User: The target is a terpene synthase from Leptotrombidium deliense: MSRVPSLGEFLEYRHYTSGVDPSFNLIEIARNIFIPDSVAANVIFQRFTYLTGNIVALVNDIYSYEKEKSAGQINNLVNVMKHEYNICEQKAINKATDLVNDEIKKLLVVERIMPTFEGEMNETVQKYVDGCKTWITGNHDWGFKSGRYKVHLVQMFNNI

The starting design is a 63-residue minibinder: MTKREIGIELVRRFRELEAAGASNSVLNQYLDAITDAAEPLLESPDPAERASVEELRELLNQN

Predicted complex (target, then binder):
Amino acid sequence: MSRVPSLGEFLEYRHYTSGVDPSFNLIEIARNIFIPDSVAANVIFQRFTYLTGNIVALVNDIYSYEKEKSAGQINNLVNVMKHEYNICEQKAINKATDLVNDEIKKLLVVERIMPTFEGEMNETVQKYVDGCKTWITGNHDWGFKSGRYKVHLVQMFNNI
Amino acid sequence: MTKREIGIELVRRFRELEAAGASNSVLNQYLDAITDAAEPLLESPDPAERASVEELRELLNQN
């Protein structure tokens, strides 16, 4: 039996299996910002953070797919797509790319419905949002330049 | 229901589920639905629909 999860199972747990959560602490440290508890508790702020982590992890899966396949790793978005839809590798890469584009679109909508926080809190939130976007684009740029695939991940990165 | 009313109802249901201790998976599904409802309001040619996004922001600012 294949140990490849369904797409739904994979996406539900990818955030936790990717190890991205410690990286958000690094954004705060690297940018010398402190997120107040009231902001951290806001559900839209939390959603923005969650989507950022998912996008980073899924982009990493796409750019690292060939290396991870060679190493026998099955817990990768492209591999999950292949098995979920019973499709060839290139079609799976295309579907994975479409999913990332959809997540980026969601991220940009979430940013636009984020509350305006009082005083200096709003400036702090904007610095955090910019840090998240830089992480996403830096992750994409590194993967594109150093990766084994020249995938056309999407015009949506230009909108970040 | 109007697009505005759909968005507002989704937030109300989200808050009910949150208060009832619903799982993160359920809460995240509702946040996705809220995001999907908000997008056409943000892009609406109707100024009243665009203005209604502030109502959603205010509801979403309540912790």
């Amino acid at each position: 039996m294949s140990r490849v999860p369904s797409l739904g199972e994979f996406l539900e747990y990818r955030h936790y299996t990717s190890g991205v959560d410690p990286s958000f602490n690094l954004i705060e440290i690297a940018r010398n910002i402190f997120i107040p508890d009231s902001v951290a508790a806001n559900v839209i702020f939390q959603r923005f953070t969650y989507l950022t982590g998912n996008i980073v992890a899924l982009v990493n899966d796409i750019y690292s797919y060939e290396k991870e396949k060679s190493a026998g790793q099955i817990n990768n978005l492209v591999n999950v797509m292949k098995h979920e839809y019973n499709i060839c590798e290139q079609k799976a890469i295309n579907k994975a790319t479409d999913l990332v584009n959809d997540e980026i679109k969601k991220l940009l909508v979430v940013e636009r419905i984020m509350p305006t926080f009082e005083g200096e809190m709003n400036e702090t939130v904007q610095k955090y949002v910019d840090g998240c976007k830089t992480w996403i684009t830096g992750n994409h740029d590194w993967g594109f330049k150093s990766g084994r695939y020249k995938v056309h991940l999407v015009q949506m990165f230009n909108n970040i | 229901m109007t697009k505005r009313e759909i968005g507002i109802e989704l937030v109300r249901r989200f808050r009910e589920l949150e208060a009832a201790g619903a799982s993160n998976s359920v809460l995240n599904q509702y946040l996705d639905a809220i995001t999907d409802a908000a997008e056409p309001l943000l892009e609406s040619p109707d100024p009243a629909e665009r203005a209604s996004v502030e109502e959603l922001r205010e509801l979403l600012n309540q912790n």

How does it sit?

Advisor: Its second helix supplies much of the interface. Binder Leu31 and Thr35 rest against target Val43, Arg47, Val109 and Val110, while binder Asp32 and Glu39 form salt bridges with target Arg47, Lys106 and Lys105. The third helix reaches target Ile44 and the stretch from Arg112 to Pro115. All structures and binding effects here are computed, not measured.

User: Would you expect asparagine 28 to tyrosine, leucine 42 to valine and arginine 57 to proline to help this binder engage the target?

Advisor: No, together they should hinder engagement. Tyr28 gains a hydrogen bond to target Gln46, but the shorter Val42 only grazes target Arg112, and Pro57 loses the hydrogen bond to that residue's backbone. Proline may also strain the third helix. The starting design remains the incumbent, the best so far.

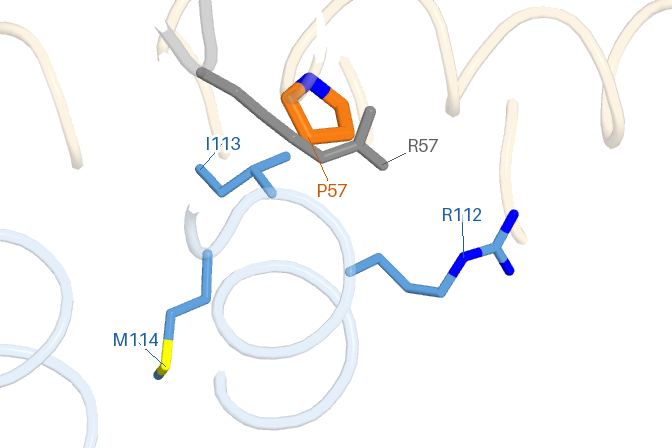
Arginine 57 to proline near target Arg112, Ile113 and Met114, with the old side chain gray, the new one orange and target residues blue. Each close-up shows one of several predicted models, with close polar atoms joined by dashes; the text counts only contacts that most of the models share.

User: Tell me whether a candidate with arginine 15 to leucine, serine 25 to leucine and glutamate 39 to lysine gains or loses affinity.

Advisor: It is predicted to lose a great deal, with no reliable placement on the target. Binder Arg15 and Ser25 hardly contact the target in the incumbent. Lys39 would put a positive charge beside target Lys105, a plausible but unisolated cause.

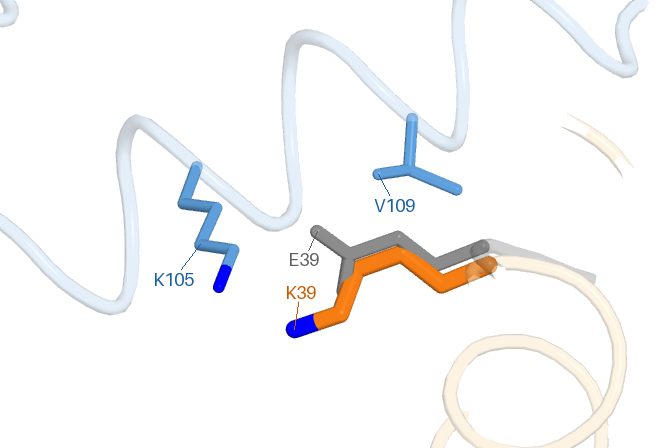
Glutamate 39 to lysine, overlaid on the earlier pose beside target Lys105 and Val109.

User: What does glutamate 39 to glutamine do to binding?

Advisor: It strengthens predicted binding, and this candidate becomes the incumbent. Gln39 gives up the salt bridge to target Lys105 but still lies against Lys105 and Val109. The pose shifts, bringing binder Leu31 onto target Ile44, Leu42 onto target Val109 and Arg57 into a hydrogen bond with target Thr116. The new fit may outweigh the contacts it sacrifices.

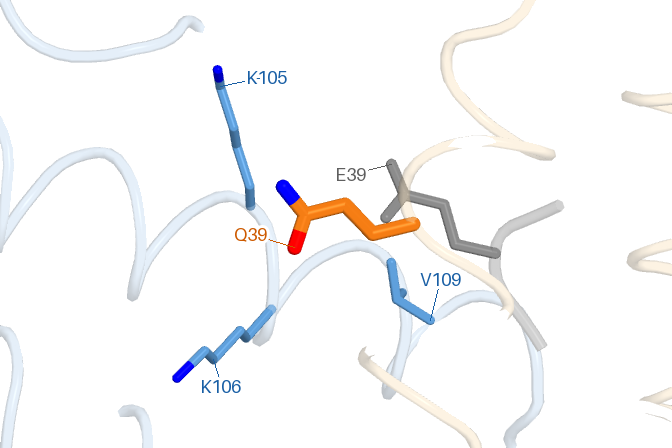
Glutamate 39 to glutamine beside target Lys105, Lys106 and Val109.

User: Would arginine 57 to valine hurt how this binder sticks?

Advisor: Yes, it's predicted to hurt. Valine keeps contact with target Ile113 and removes a positive charge near target Arg112, but cannot hydrogen-bond to the target's Met114 backbone or Thr116. Those bonds seem to matter more than relieving the repulsion.

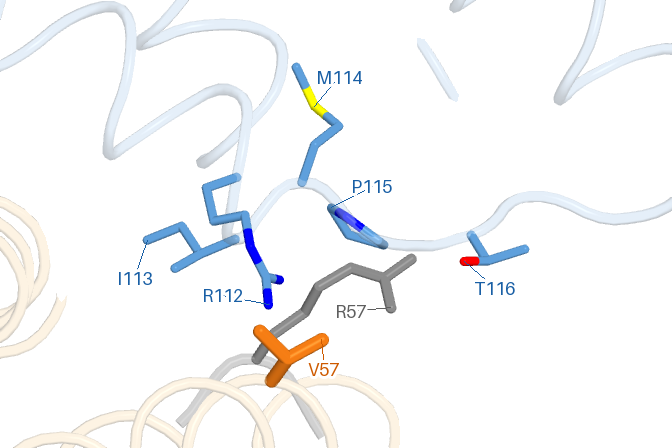
Arginine 57 to valine beside target Arg112 through Thr116.

User: Would you expect aspartate 32 to tyrosine, leucine 42 to phenylalanine and asparagine 61 to aspartate to help?

Advisor: No, they should hinder engagement severely. The binder adopts a different pose. Tyr32 trades the salt bridge with target Arg47 for contact with Trp135 and Leu153, Phe42 meets target Trp142, and Asp61 hydrogen-bonds around target Ser146. These new contacts apparently cannot replace the original site.

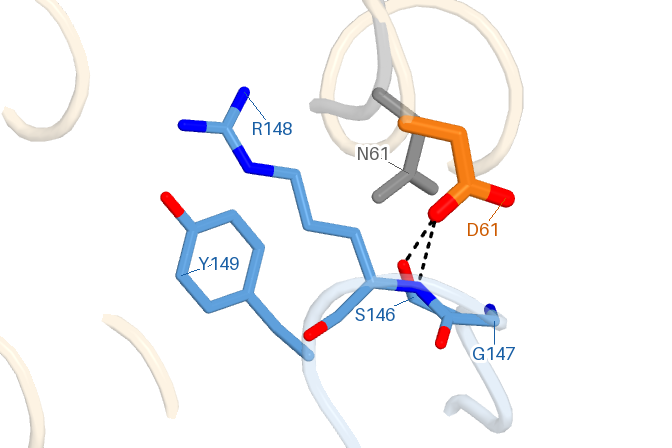
Asparagine 61 to aspartate near target Ser146 through Tyr149, with the old binder overlaid on the new pose.

User: Does the leucine 27 to threonine candidate gain or lose affinity?

Advisor: It loses predicted affinity. Leu27, on the second helix, covers target Val43, whereas the smaller, more polar threonine makes no lasting contact. A hydrophobic side chain with enough reach seems useful here.

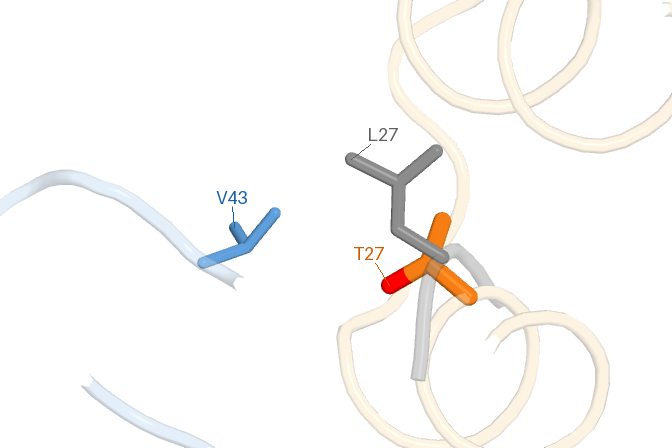
Leucine 27 to threonine near target Val43.

User: What do leucine 31 to tyrosine, glutamate 54 to aspartate and asparagine 61 to proline do to binding?

Advisor: They greatly weaken predicted binding, leaving no trustworthy pose. Tyrosine may crowd the space Leu31 fills among target Val43, Ile44 and Arg47. Aspartate has less reach toward target Arg112, and proline may distort the helix end beside target Pro115. Their effects cannot be separated.

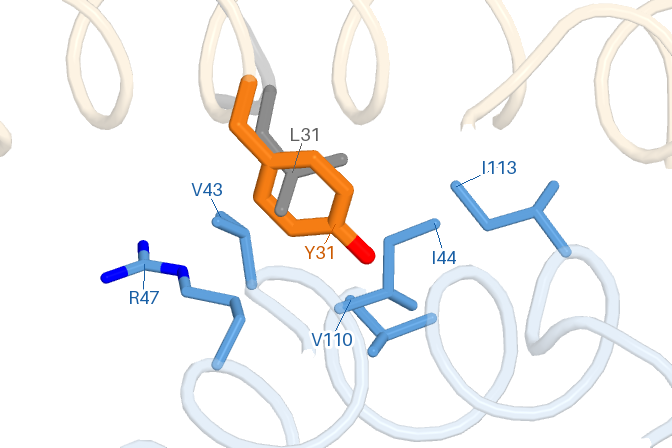
Leucine 31 to tyrosine among target Val43, Ile44, Arg47, Val110 and Ile113.

User: Would leucine 42 to arginine hurt?

Advisor: Yes, it's expected to hurt. Leucine lies against target Val109 and Arg112, while arginine keeps Val109 but exchanges Arg112 for Leu108. A positive charge probably suits this greasy, arginine-bordered patch poorly.

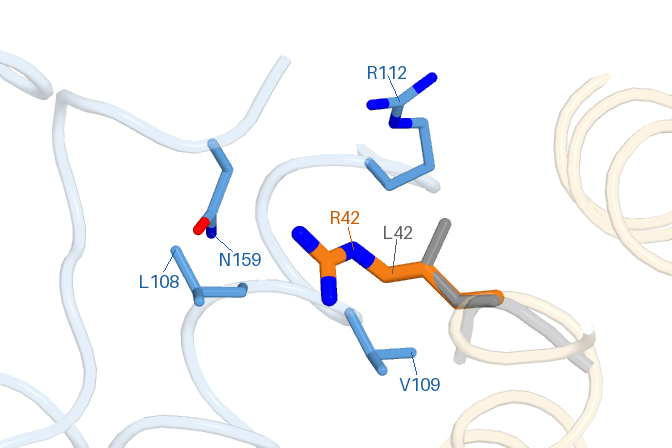
Leucine 42 to arginine near target Leu108, Val109 and Arg112.

User: Would you expect glutamate 54 to alanine to help?

Advisor: No, it should hinder engagement. Glu54, on the third helix, both leans on target Arg112 and forms a salt bridge with it. Alanine does neither, so length, charge or both probably contribute.

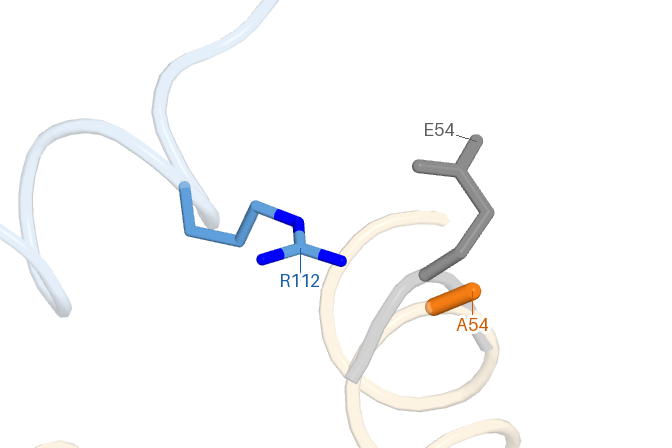
Glutamate 54 to alanine near target Arg112.

User: Tell me whether valine 11 to alanine gains or loses affinity.

Advisor: It gains predicted affinity and is carried into the new incumbent. Neither side chain at this first-helix position keeps contact with the target, so the interface doesn't explain the gain. Alanine favors helices more than valine does, which might help the fold.

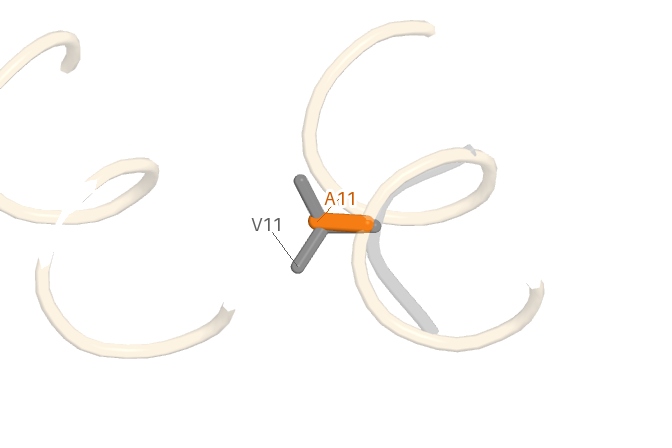
Valine 11 to alanine, with no target residue close enough to draw.

User: What does arginine 57 to aspartate do to binding?

Advisor: It sharply weakens predicted binding, and no dependable pose emerges. Arg57 lies on target Ile113 and hydrogen-bonds to the Met114 backbone and Thr116. Aspartate is short and cannot donate hydrogen bonds, which nearby positive charge on target Arg112 apparently does not make up for.

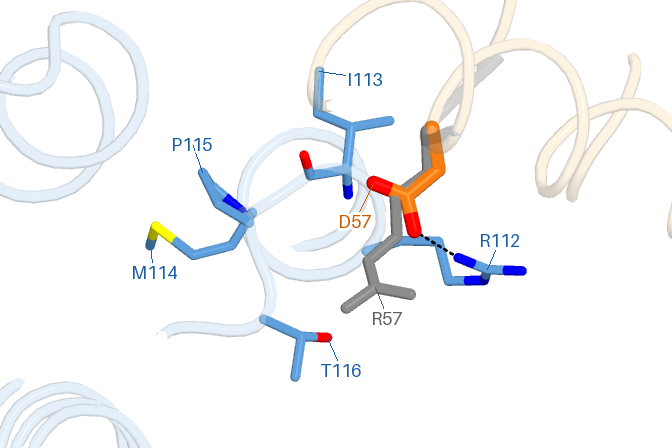
Arginine 57 to aspartate beside target Arg112 through Thr116.

User: Would asparagine 24 to leucine hurt?

Advisor: No, it likely has no real effect. A hydrogen bond to target Gln46 gives way to nonpolar contact with target Val43, seemingly an even trade. The incumbent keeps Asn24.

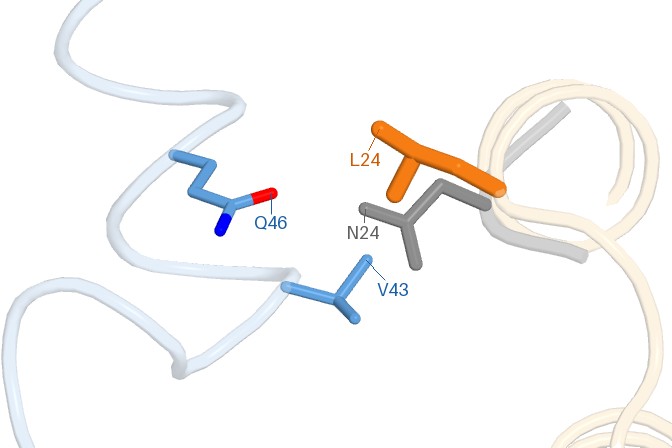
Asparagine 24 to leucine near target Val43 and Gln46.

User: Would you expect threonine 35 to isoleucine, arginine 57 to histidine and asparagine 61 to serine to help?

Advisor: Yes, they should help, and all three enter the incumbent. Ile35 keeps threonine's contacts with target Lys106 and Val109 and adds Arg47 and Val110, plausibly filling that largely hydrophobic space better. His57 preserves arginine's contact with target Ile113 and its hydrogen bonds to Met114 and Thr116, probably with less charge. Ser61 bonds to the target backbone at Thr116, where asparagine used Ile113. No single substitution can take the credit.

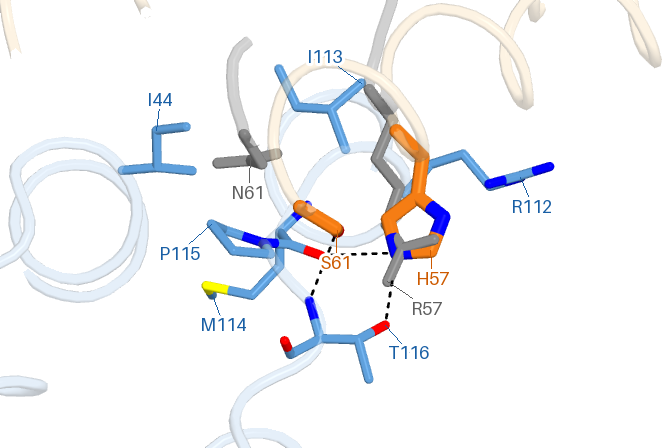
Arginine 57 to histidine and asparagine 61 to serine near target Ile44 and Arg112 through Thr116.

User: Does a candidate with valine 53 to asparagine, glutamate 54 to tyrosine and serine 61 to tyrosine gain or lose affinity?

Advisor: It suffers a large predicted loss. Asn53 and Tyr54 both touch target Arg112, but the salt bridge is gone. Tyr61 rests on target Met114 and Pro115 without serine's backbone hydrogen bond, and binder Leu60 leaves target Ile44. Added bulk seems a poor replacement for the polar pairings.

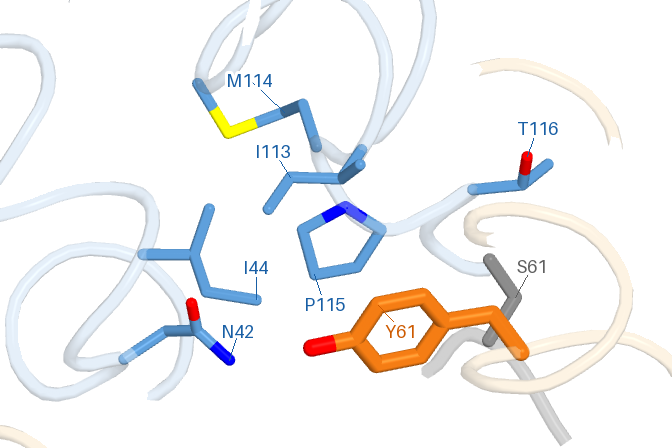
Serine 61 to tyrosine near target Ile44, Met114, Pro115 and Thr116.

User: What do asparagine 24 to aspartate, leucine 27 to tyrosine and isoleucine 35 to phenylalanine do to binding?

Advisor: They weaken it greatly in the predictions, and the pose shifts. Asp24 leaves target Val43 to hydrogen-bond with target Tyr16, and Tyr27 only skims Val43. Phe35 reaches target Ile44 and Ile113 but loses Lys106 and Val109, while binder Phe14 and Leu31 come off Ile44. The larger rings may displace their neighbors.

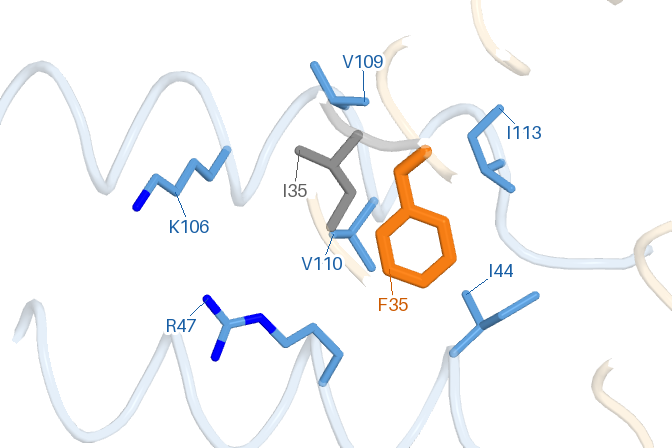
Isoleucine 35 to phenylalanine among target Ile44, Arg47, Lys106, Val109, Val110 and Ile113.

User: Would glutamine 39 to isoleucine hurt?

Advisor: No, it likely makes no real difference. Isoleucine stays against target Lys105 and swaps Val109 for Lys106. Binder Glu43 gains a salt bridge with Lys105 as Glu54 loses its own with target Arg112. Either uncharged side chain seems acceptable, and Gln39 stays.

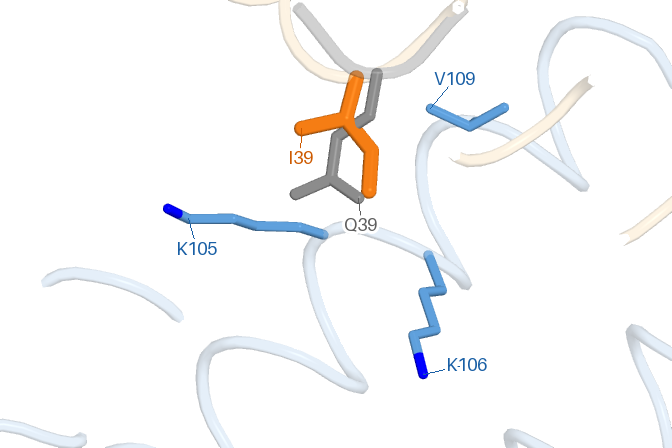
Glutamine 39 to isoleucine beside target Lys105, Lys106 and Val109.

User: Would you expect isoleucine 34 to methionine to help?

Advisor: No, predicted engagement seems unaffected. Both side chains only brush target Ile113, and the contacts gained and lost elsewhere apparently balance. The incumbent stands.

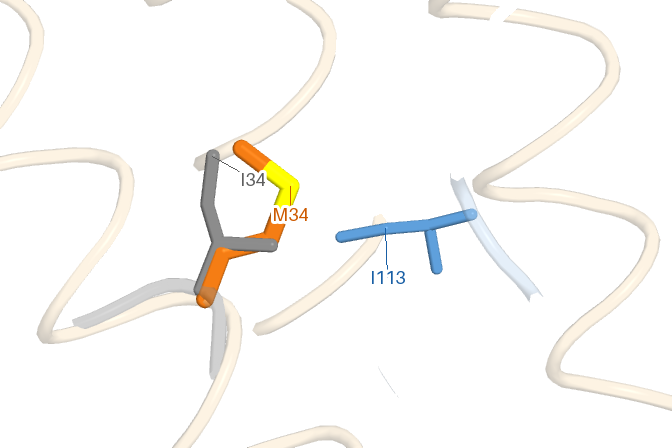
Isoleucine 34 to methionine near target Ile113.

User: Tell me whether aspartate 32 to glutamine gains or loses affinity.

Advisor: Neither; computed affinity is about the same. The salt bridge with target Arg47 becomes a hydrogen bond, suggesting that a neutral polar partner is enough. Asp32 is retained.

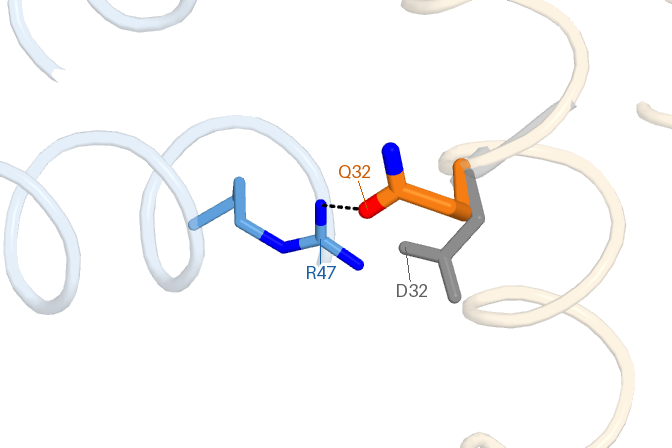
Aspartate 32 to glutamine beside target Arg47.

User: What does serine 61 to phenylalanine do to binding?

Advisor: It weakens predicted binding, so Ser61 stays. The ring lies across target Met114, Pro115 and Thr116 but forfeits the hydrogen bond to the Thr116 backbone. As with the tyrosine candidate, covering this loop seems less useful than bonding to it.

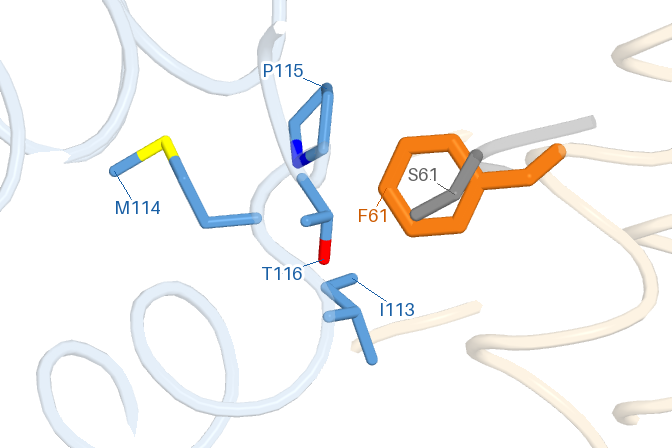
Serine 61 to phenylalanine beside target Ile113 through Thr116.

User: Which design comes out best overall?

Advisor: The one combining valine 11 to alanine, threonine 35 to isoleucine, glutamate 39 to glutamine, arginine 57 to histidine and asparagine 61 to serine. It is predicted to bind far better than the start, with a confidently modelled interface.

Its sequence is: MTKREIGIELARRFRELEAAGASNSVLNQYLDAIIDAAQPLLESPDPAERASVEELHELLSQN

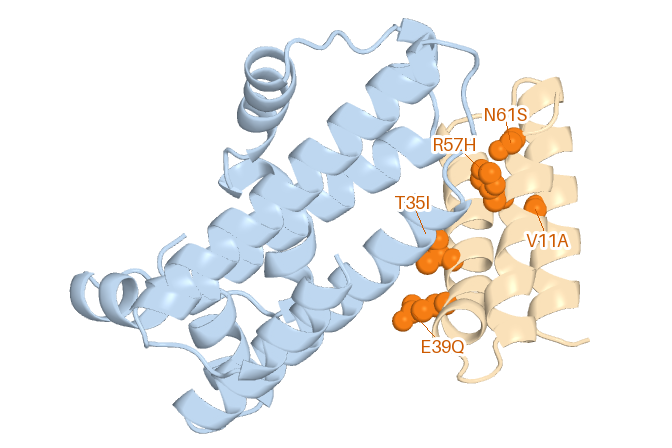
The whole final complex, with the target pale blue, the binder pale orange and side chains that differ from the start as orange spheres.

User: What does this target want from a binder?

Advisor: The predictions favor aliphatic side chains over the target's Val43, Ile44, Val109 and Val110, supplied by binder Leu27, Leu31, Ile35 and Leu42. They favor an uncharged residue at binder position 39, a polar partner for target Arg47 at 32, and glutamate at 54 facing target Arg112. Along the target's Met114 to Thr116 loop, they favor hydrogen bonding, from histidine or arginine at binder position 57 and a small polar residue such as serine at 61. Away from the interface, alanine is preferred to valine at 11.

They disfavor threonine at binder position 27, arginine at 42, alanine at 54, valine or aspartate at 57, and phenylalanine at 61. Aromatic rings at 27, 31, 35 and 42, and prolines in the third helix, also look risky, though that evidence comes only from combined substitutions.